A glutamate on one helix of the target, a transcriptional regulator, lay among the aromatic rings of the starting nanobody and took hydrogen bonds from both a side chain and the backbone. All structures and binding effects described here were computed, not measured.

Target sequence: METTREKLIRATFDEVFSHGYQGASLADILAKAGVHKGSMYHFFANKKEMALAAIEETILKKNLEKYSYVETYTSGLLEAFYTQLKDTSVRDFKRGCPIANVVQEMSNIDEEFNTLMKSIYGAFRANIKAIFDKAIEVGEMKPCDTTKLALFTTSTIEGAILAAKASGNAQDYSDVIEELIAHIEGKR

Starting nanobody: QLQLVESGGGLVQPGGSLRLSCEASGFDDDNDWTYWYRQAPGKQRELVAFIFIFSSTLYADSVKGRFTISRDNAKNTVYLQMNSLRPEDTAIYYCAKQDVDPDNARRYWGKGTPVTVSS

A model of the two together, with the target as the first chain:
């Protein structure tokens, strides 16, 4: 059963993803959540506090689910990662990347968003670096600068999502991911 | 040197309380994501609680209402207050911290502090 706070988080994230932070009205968020403004103030002082929490909690939860397999790796770690990258069924290319969207909109104009988005990108890079570090540890990949490779990989994924968003063609994402995989395979 | 040091574990009777501490040192940012995990013998490590950059909190269903995570940024310490302890809470408790600095971008783990709840 979804709590009132959970309804607010979900609705806020969806509205920010669809319309940006500045374009997501409090009235529309509350309507989507089915929550009165008075009830919102029990949990969040204002829209900004609610949006920061929604972005942080939603992205963290997704990261925990998405990268949990690295800890339980038995074989085929890079193949599992490639399968995850290729899976377009979980991506909304029309809206793009919720992380990149907020970075482009808010990171240069608001210090709390700047801080949050630095942390989220850092976590994304850390998760990708952990995959490469584990692959080297178990012999799937030759030693290399995994910090730089993680930066390249995360940047390439974000660029692929943006390309597909801009063109309206999901194949653009898949084509870029094929090149990324070929690049990583060259490190084996 | 980046370190996480857990303390406060021990032996306690069912219904008792313990407070775990996770002291962080060497991290550049006091507002990282901090987690408590636990691992019982023969089980997979499971998330218990975490505290977000803006001090929102989240708990596993199994501990909601009994455990409280908090932080003291002045001491670079995150706490886990564990009340109404049950035998199934017996585990090694680990804190973890997500370092978001690109040069150190990884999850860091402490060595763990054992908690035993038994009659």
């Amino acid at each position: 059963m979804e709590t009132t706070r959970e309804k607010l988080i979900r609705a806020t994230f969806d509205e920010v993803f669809s319309h940006g932070y500045q374009g997501a009205s409090l009235a529309d968020i509350l309507a989507k959540a089915g929550v009165h403004k008075g009830s919102m103030y029990h949990f969040f002082a204002n829209k900004k506090e609610m949006a920061l929490a929604a972005i942080e909690e939603t992205i963290l939860k997704k990261n925990l689910e998405k990268y949990s397999y690295v800890e339980t790796y038995t074989s085929g770690l890079l193949e599992a990662f490639y399968t995850q990258l290729k899976d377009t069924s979980v991506r909304d290319f029309k809206r793009g990347c919720p992380i990149a969207n907020v970075v482009q909109e808010m990171s240069n104009i608001d210090e709390e968003f700047n801080t949050l988005m630095k942390s989220i990108y850092g976590a994304f890079r850390a998760n990708i670096k952990a995959i490469f570090d584990k692959a080297i540890e178990v012999g799937e990949m030759k030693p290399c600068d995994t910090t730089k490779l993680a930066l390249f990989t995360t940047s390439t994924i974000e660029g692929a999502i943006l390309a597909a968003k801009a063109s309206g063609n999901a194949q653009d994402y898949s084509d870029v991911i094929e090149e990324l995989i070929a690049h990583i395979e060259g490190k084996r | 040197q980046l370190q996480l040091v857990e303390s406060g574990g021990g032996l306690v009777q069912p219904g008792g309380s313990l407070r775990l501490s996770c002291e962080a040192s060497g991290f550049d940012d006091d507002n990282d994501w901090t987690y408590w995990y636990r691992q019982a013998p023969g089980k997979q490590r499971e998330l218990v609680a975490f505290i977000f950059i803006f001090s929102s909190t989240l708990y596993a269903d199994s501990v909601k209402g009994r455990f409280t995570i908090s932080r003291d940024n002045a001491k670079n310490t995150v706490y886990l207050q564990m009340n109404s302890l049950r035998p199934e809470d017996t585990a090694i408790y680990y804190c973890a911290k997500q370092d978001v600095d690109p040069d150190n971008a990884r999850r860091y783990w402490g060595k763990g502090t054992p908690v035993t709840v038994s009659s």

Residues are numbered sequentially along each chain. That glutamate was the target's Glu56, and nearby Leu60 lay under the binder's Trp33, Tyr35, Phe50 and Phe52. Every change was made to the binder, and each mutant was built from and compared with the reference, the best design up to then.

The first mutant changed CDR2 serine 56 to arginine. The serine had hydrogen-bonded to the target's Glu57. The predicted grip neither tightened nor loosened. Arg56 formed a salt bridge with target Glu56 and rested on Ala53, gains perhaps offset by lost packing on Leu52 and Leu64. The starting design remained the reference.

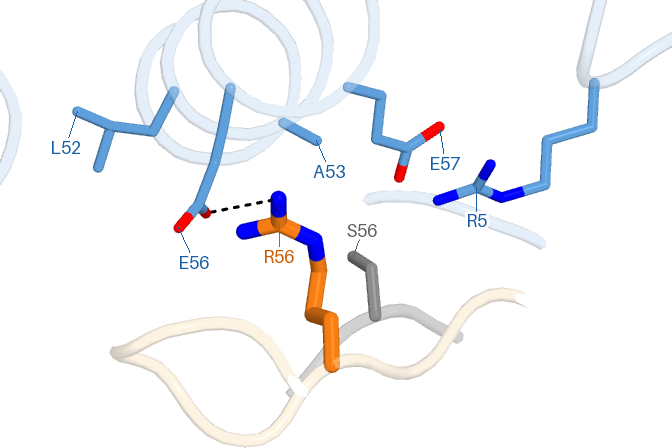
Serine 56 (gray) to arginine (orange), with target Arg5, Ala53, Glu56 and Glu57 in blue. In every panel, a dashed line is a polar contact in that particular model; only those that persist from model to model count as bonds in the text.

In CDR3, valine 100 to alanine was paired with arginine 106 to threonine. The valine had rested on target Ser119, and the arginine had grazed Ala126. Swapped into the reference, the pair did not appreciably alter modelled binding and was not kept. Both contacts survived, suggesting that neither needed the larger side chain.

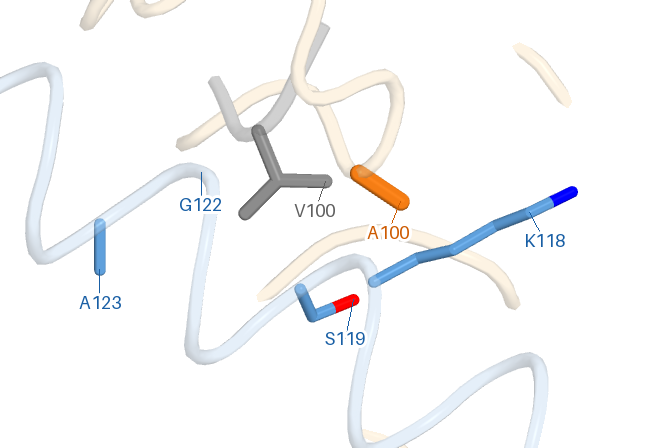
Valine 100 to alanine, near target Ser119, Gly122 and Ala123.

The next mutant combined tryptophan 33 to lysine, isoleucine 53 to tyrosine and arginine 106 to tyrosine. Trp33 in CDR1 had hydrogen-bonded to target Glu56 and covered Leu60, Ile120 and Ala123. The Ile53 backbone had also bonded to Glu56, while Arg106 had brushed Ala126. These changes weakened predicted affinity and were dropped. No reliable pose emerged, though losing a central aromatic ring was a plausible cause.

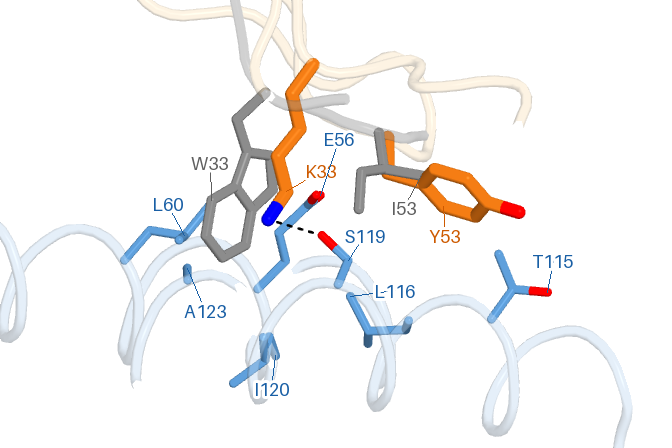
Tryptophan 33 to lysine and isoleucine 53 to tyrosine, with target Glu56, Leu60, Ile120 and Ala123.

Tyrosine 35 to arginine and valine 100 to threonine replaced residues lying on target Leu60 and Ser119, respectively. After these changes, computed affinity was about the same, and the reference stood. Arg35 only skimmed target Leu64, while Thr100 spread over Ser119, Gly122 and Ala123, so a loss and a gain may have cancelled.

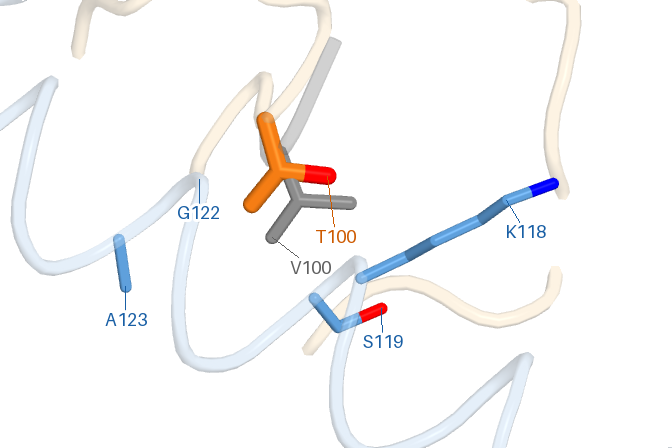
Valine 100 to threonine, near target Ser119, Gly122 and Ala123.

Phenylalanine 54 to tyrosine added a hydroxyl to a CDR2 ring that sat against target Leu52, Glu112 and Leu116. Versus the reference, this mutant was predicted to be about as good a binder, and it was not adopted. Tyr54 retained only Leu116, a narrower footprint that this design apparently tolerated.

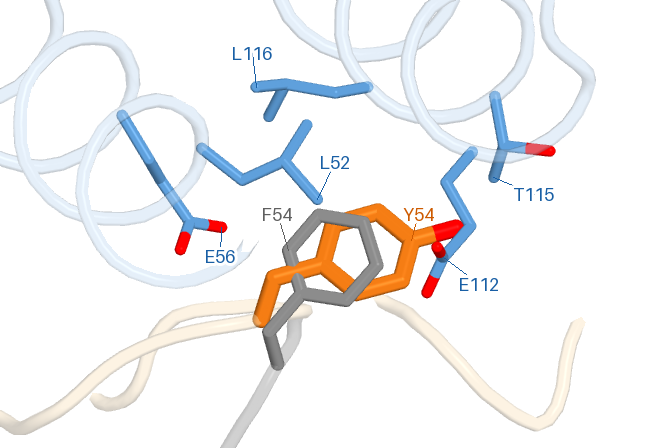
Phenylalanine 54 to tyrosine, with target Leu52, Glu112 and Leu116.

Tryptophan 33 to tyrosine came with leucine 58 to tyrosine. The tryptophan had spanned target Glu56, Leu60, Ile120 and Ala123, whereas the CDR2 leucine had no lasting contact. The modelled grip tightened, and this mutant became the reference. Tyr33 kept the Glu56 hydrogen bond and most of the packing, trading Ile120 for Ser119, while Tyr58 found no steady partner. A smaller ring that still donated a hydrogen bond may have fitted better, but neither change was tested alone.

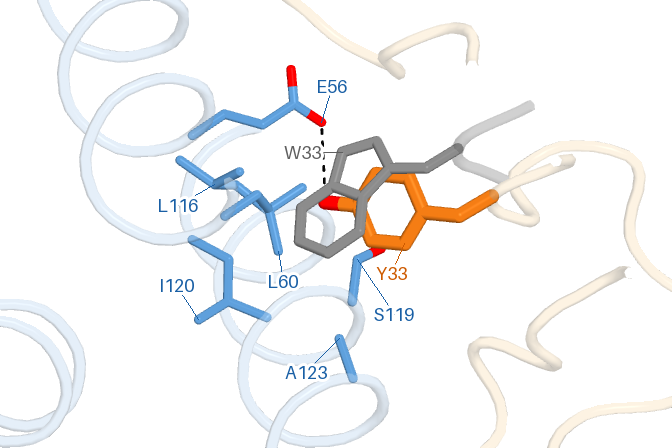
Tryptophan 33 to tyrosine, with target Glu56, Leu60, Ser119 and Ala123.

Aspartate 101 to glycine altered a CDR3 residue with no stable hold on the target. Placed in the reference, it impaired predicted binding and was discarded. Gly101 made no steady contact either, but binder Tyr33 lost its packing on target Glu56, as did Gln98 on Ala123. Glycine may have made the loop too flexible.

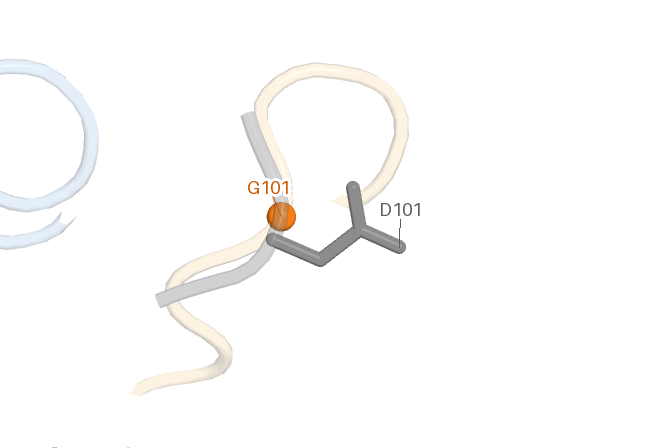
Aspartate 101 to glycine, with no target residue near enough to draw.

Glutamine 98 to serine, valine 100 to tryptophan and arginine 106 to glutamate replaced CDR3 contacts with target Ala123, Ser119 and Lys129, respectively. The set greatly weakened computed affinity and was rejected. The binder could not be placed with confidence. Tryptophan might have crowded the helix, or glutamate might have suited this acid-rich target poorly.

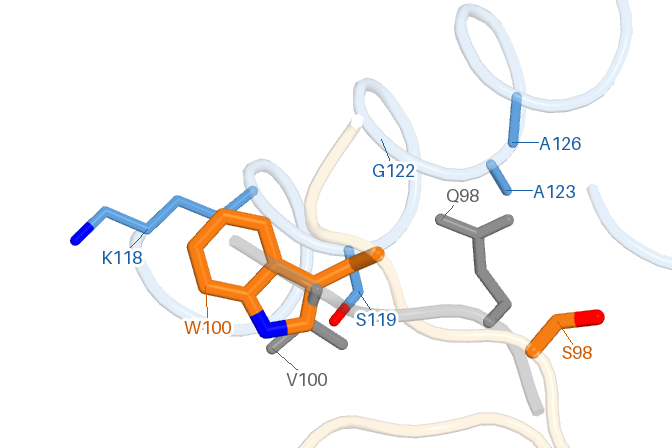
Valine 100 to tryptophan and glutamine 98 to serine, facing target Ser119, Gly122 and Ala123.

Phenylalanine 54 to tyrosine returned alongside proline 102 to glutamate. Phe54 by now touched target Leu52, Glu56, Glu112, Thr115 and Leu116, and the proline's backbone hydrogen-bonded to target Arg125. Afterwards, expected affinity was lower, so the reference stayed. Tyr54 lost Glu112 and Thr115, and Glu102 made no lasting contact despite a charge complementary to Arg125. Proline's rigidity had perhaps positioned the backbone bond.

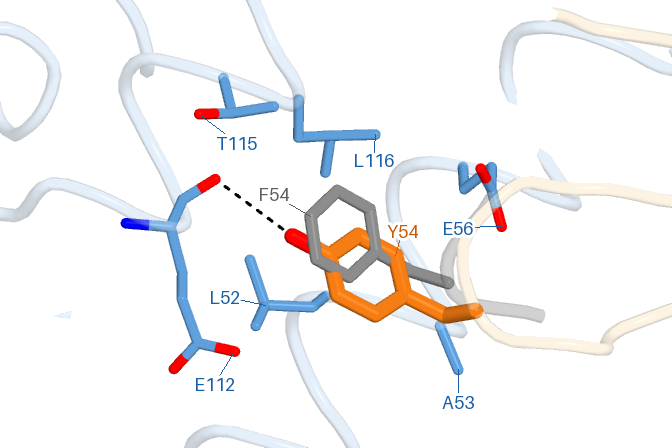
Phenylalanine 54 to tyrosine, among target Leu52, Glu56, Glu112, Thr115 and Leu116.

Another mutant joined phenylalanine 54 to tyrosine with serine 55 to aspartate and alanine 105 to valine. Next to Phe54 and its patch, Ser55 had hydrogen-bonded to target Arg5, Glu57 and, through its backbone, Glu56. Ala105 had lain on target Gly122 and Arg125. Versus the reference, this was predicted to be the weaker binder and was set aside. Asp55 lost the serine's whole network, plausibly repelled by the glutamates. Tyr54 packed only on Leu52 and Leu116, and Val105 on Arg125 and Ala126.

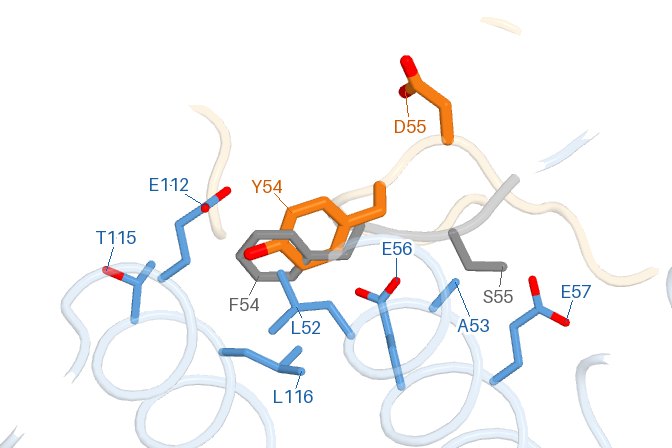
Phenylalanine 54 to tyrosine and serine 55 to aspartate, with target Leu52, Glu56, Glu57 and Leu116.

Phenylalanine 52 to arginine, isoleucine 53 to tyrosine and phenylalanine 54 to glutamate rewrote the CDR2 stretch around target Glu56. Phe52 had also covered target Glu57 and Leu60, and Phe54 the patch around Leu52 and Leu116. The predicted grip loosened sharply, and nothing was kept. There was no dependable pose to inspect, but charged groups were probably poor substitutes for rings lying on leucines.

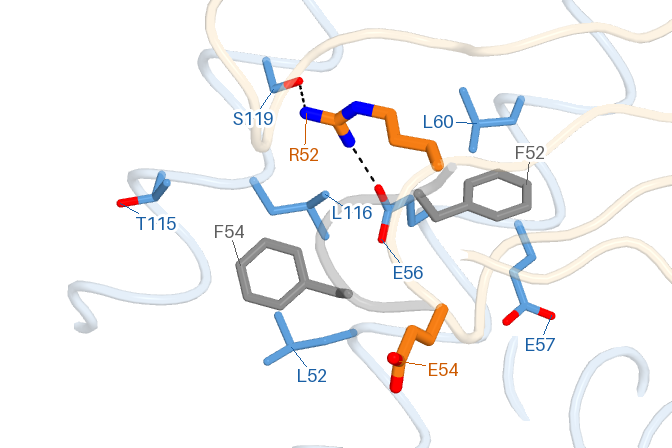
Phenylalanine 52 to arginine and phenylalanine 54 to glutamate, with target Leu52, Glu56, Leu60 and Leu116.

Aspartate 103 to serine changed a CDR3 residue that just reached target Thr147. Swapped into the reference, it boosted modelled binding and was carried forward. Ser103 only brushed target Arg125 and Thr147, so the contacts did not explain the gain.

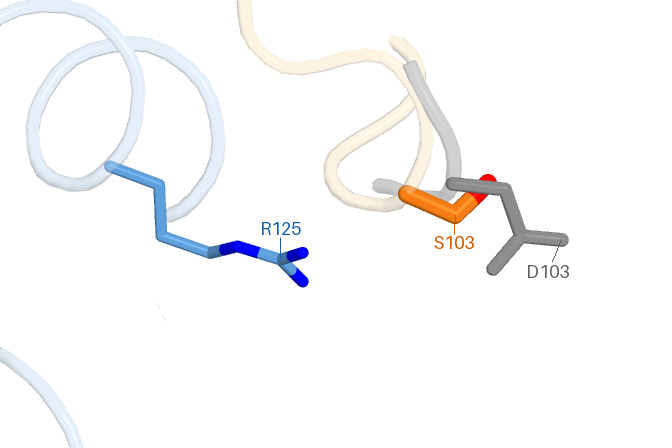
Aspartate 103 to serine, near target Arg125.

Serine 56 to arginine was then tried in this new reference, where the serine lightly touched target Arg5. The change greatly weakened predicted affinity and was not retained. Arg56 settled on target Leu52, which binder Phe54 vacated, and Ile53 lost its backbone bond to target Glu56. In this setting the arginine seemed to unseat CDR2.

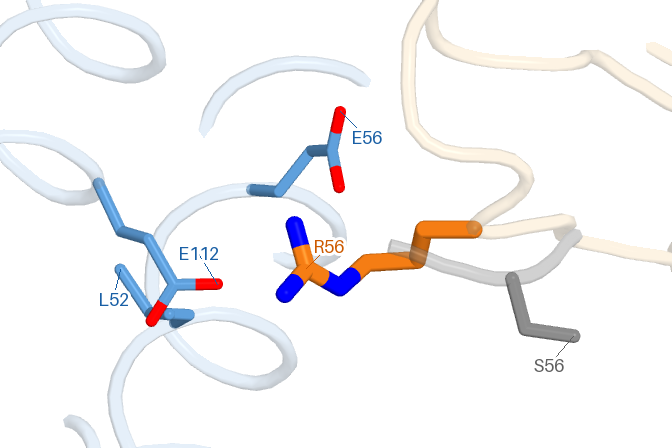
Serine 56 to arginine near target Leu52, Glu56 and Glu112, with the old binder laid onto the new pose.

Phenylalanine 54 to tyrosine and serine 56 to arginine were combined with arginine 107 to phenylalanine. Phe54 had occupied its usual patch, Ser56 had grazed target Arg5, and Arg107 in CDR3 had hydrogen-bonded to target Asn127. After these changes, computed affinity was far lower, and the reference held. Tyr54 and Phe107 made only glancing contacts, Arg56 lay on target Ala53, and binder Ser55 lost its bonds to Arg5 and Glu56. CDR2 again appeared displaced.

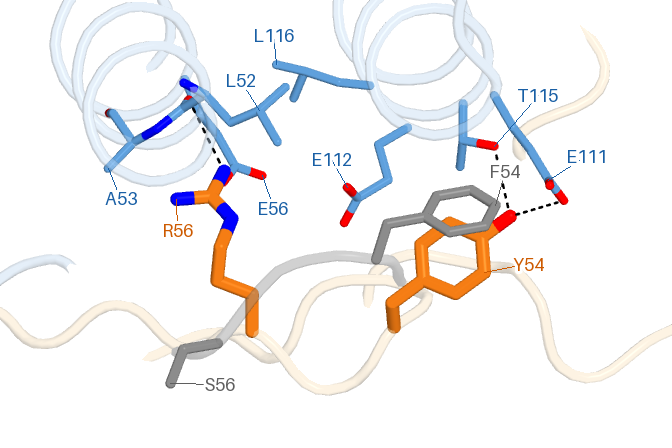
Phenylalanine 54 to tyrosine and serine 56 to arginine near target Ala53, Glu56, Glu112 and Thr115, with the old binder overlaid on the new pose.

Serine 56 to arginine and arginine 107 to phenylalanine next came with glutamine 98 to leucine. The old residues had met target Arg5, Asn127 and Ala123, respectively. Versus the reference, this mutant was predicted to be the stronger binder, and it took over. Leu98 stayed on Ala123, Phe107 packed against target Leu64, Ala126 and Asn127, and Arg56 lay against Arg5 despite their like charges. Added nonpolar packing, with Phe54 and Ser55 still seated, may have explained the gain, although no single change could be credited.

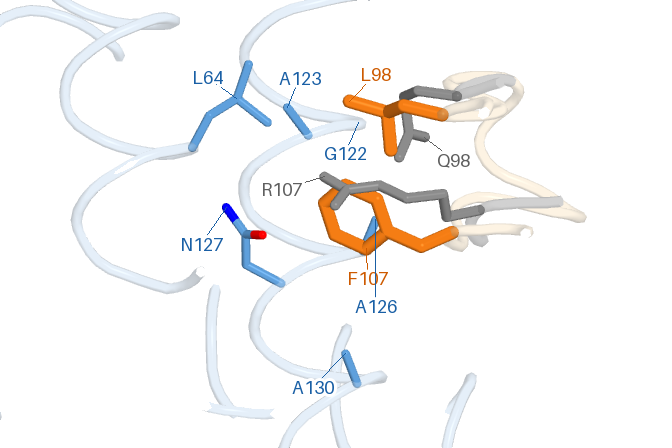
Arginine 107 to phenylalanine and glutamine 98 to leucine, with target Leu64, Ala123, Ala126 and Asn127.

Asparagine 31 to serine, phenylalanine 54 to tyrosine and arginine 106 to threonine followed. Asn31 in CDR1 had no steady partner, Phe54 had filled the patch around target Leu52 and Leu116, and Arg106 had leaned on the like-charged Lys129. The modelled grip loosened greatly, and the mutant was dropped. Ser31 and Thr106 touched the target only faintly, Tyr54 lost all steady contact, and binder Phe52 and Ser55 gave up part of their hold. The hydroxyl may have been harder to accommodate in this design, but its effect was not isolated.

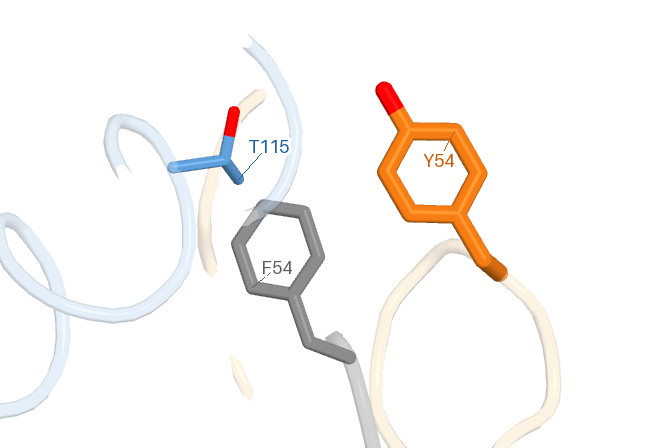
Phenylalanine 54 to tyrosine near target Thr115, with the old binder superimposed on the new pose.

The best design therefore carried Tyr33, Arg56, Tyr58, Leu98, Ser103 and Phe107. It was predicted to bind far better than the start, with moderate confidence in the modelled interface.

Final nanobody: QLQLVESGGGLVQPGGSLRLSCEASGFDDDNDYTYWYRQAPGKQRELVAFIFIFSRTYYADSVKGRFTISRDNAKNTVYLQMNSLRPEDTAIYYCAKLDVDPSNARFYWGKGTPVTVSS

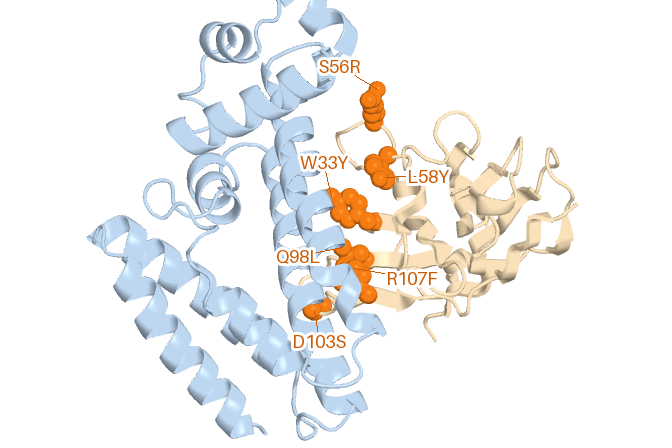
The final complex, with the target pale blue, the binder pale orange and the changed side chains as orange spheres.

Overall, the predictions favored a binder that surrounded target Glu56 with hydrogen-bond donors and covered the neighboring leucines with aromatic rings. The donors were Tyr33 and the backbone of binder residues 53 to 55, with the small, neutral Ser55 also bonding to target Arg5 and Glu57. Binder Tyr33, Phe50 and Phe52 covered Leu60, and Phe54 covered Leu52 and Leu116. In CDR3, the favored design had a compact residue at 100, proline at 102, serine rather than aspartate at 103, and nonpolar side chains at 98 and 107 facing target Ala123 and Leu64.

The predictions disfavored glycine at binder position 101, as well as combinations that put charges at 33, 52, 54 or 55 or tryptophan at 100. Tyrosine at 54 was neutral alone in the starting design, but every later mutant containing it fared worse. Arginine at 56 depended on its surroundings, and was best avoided wherever it came with the loss of CDR2's backbone bonds to target Glu56.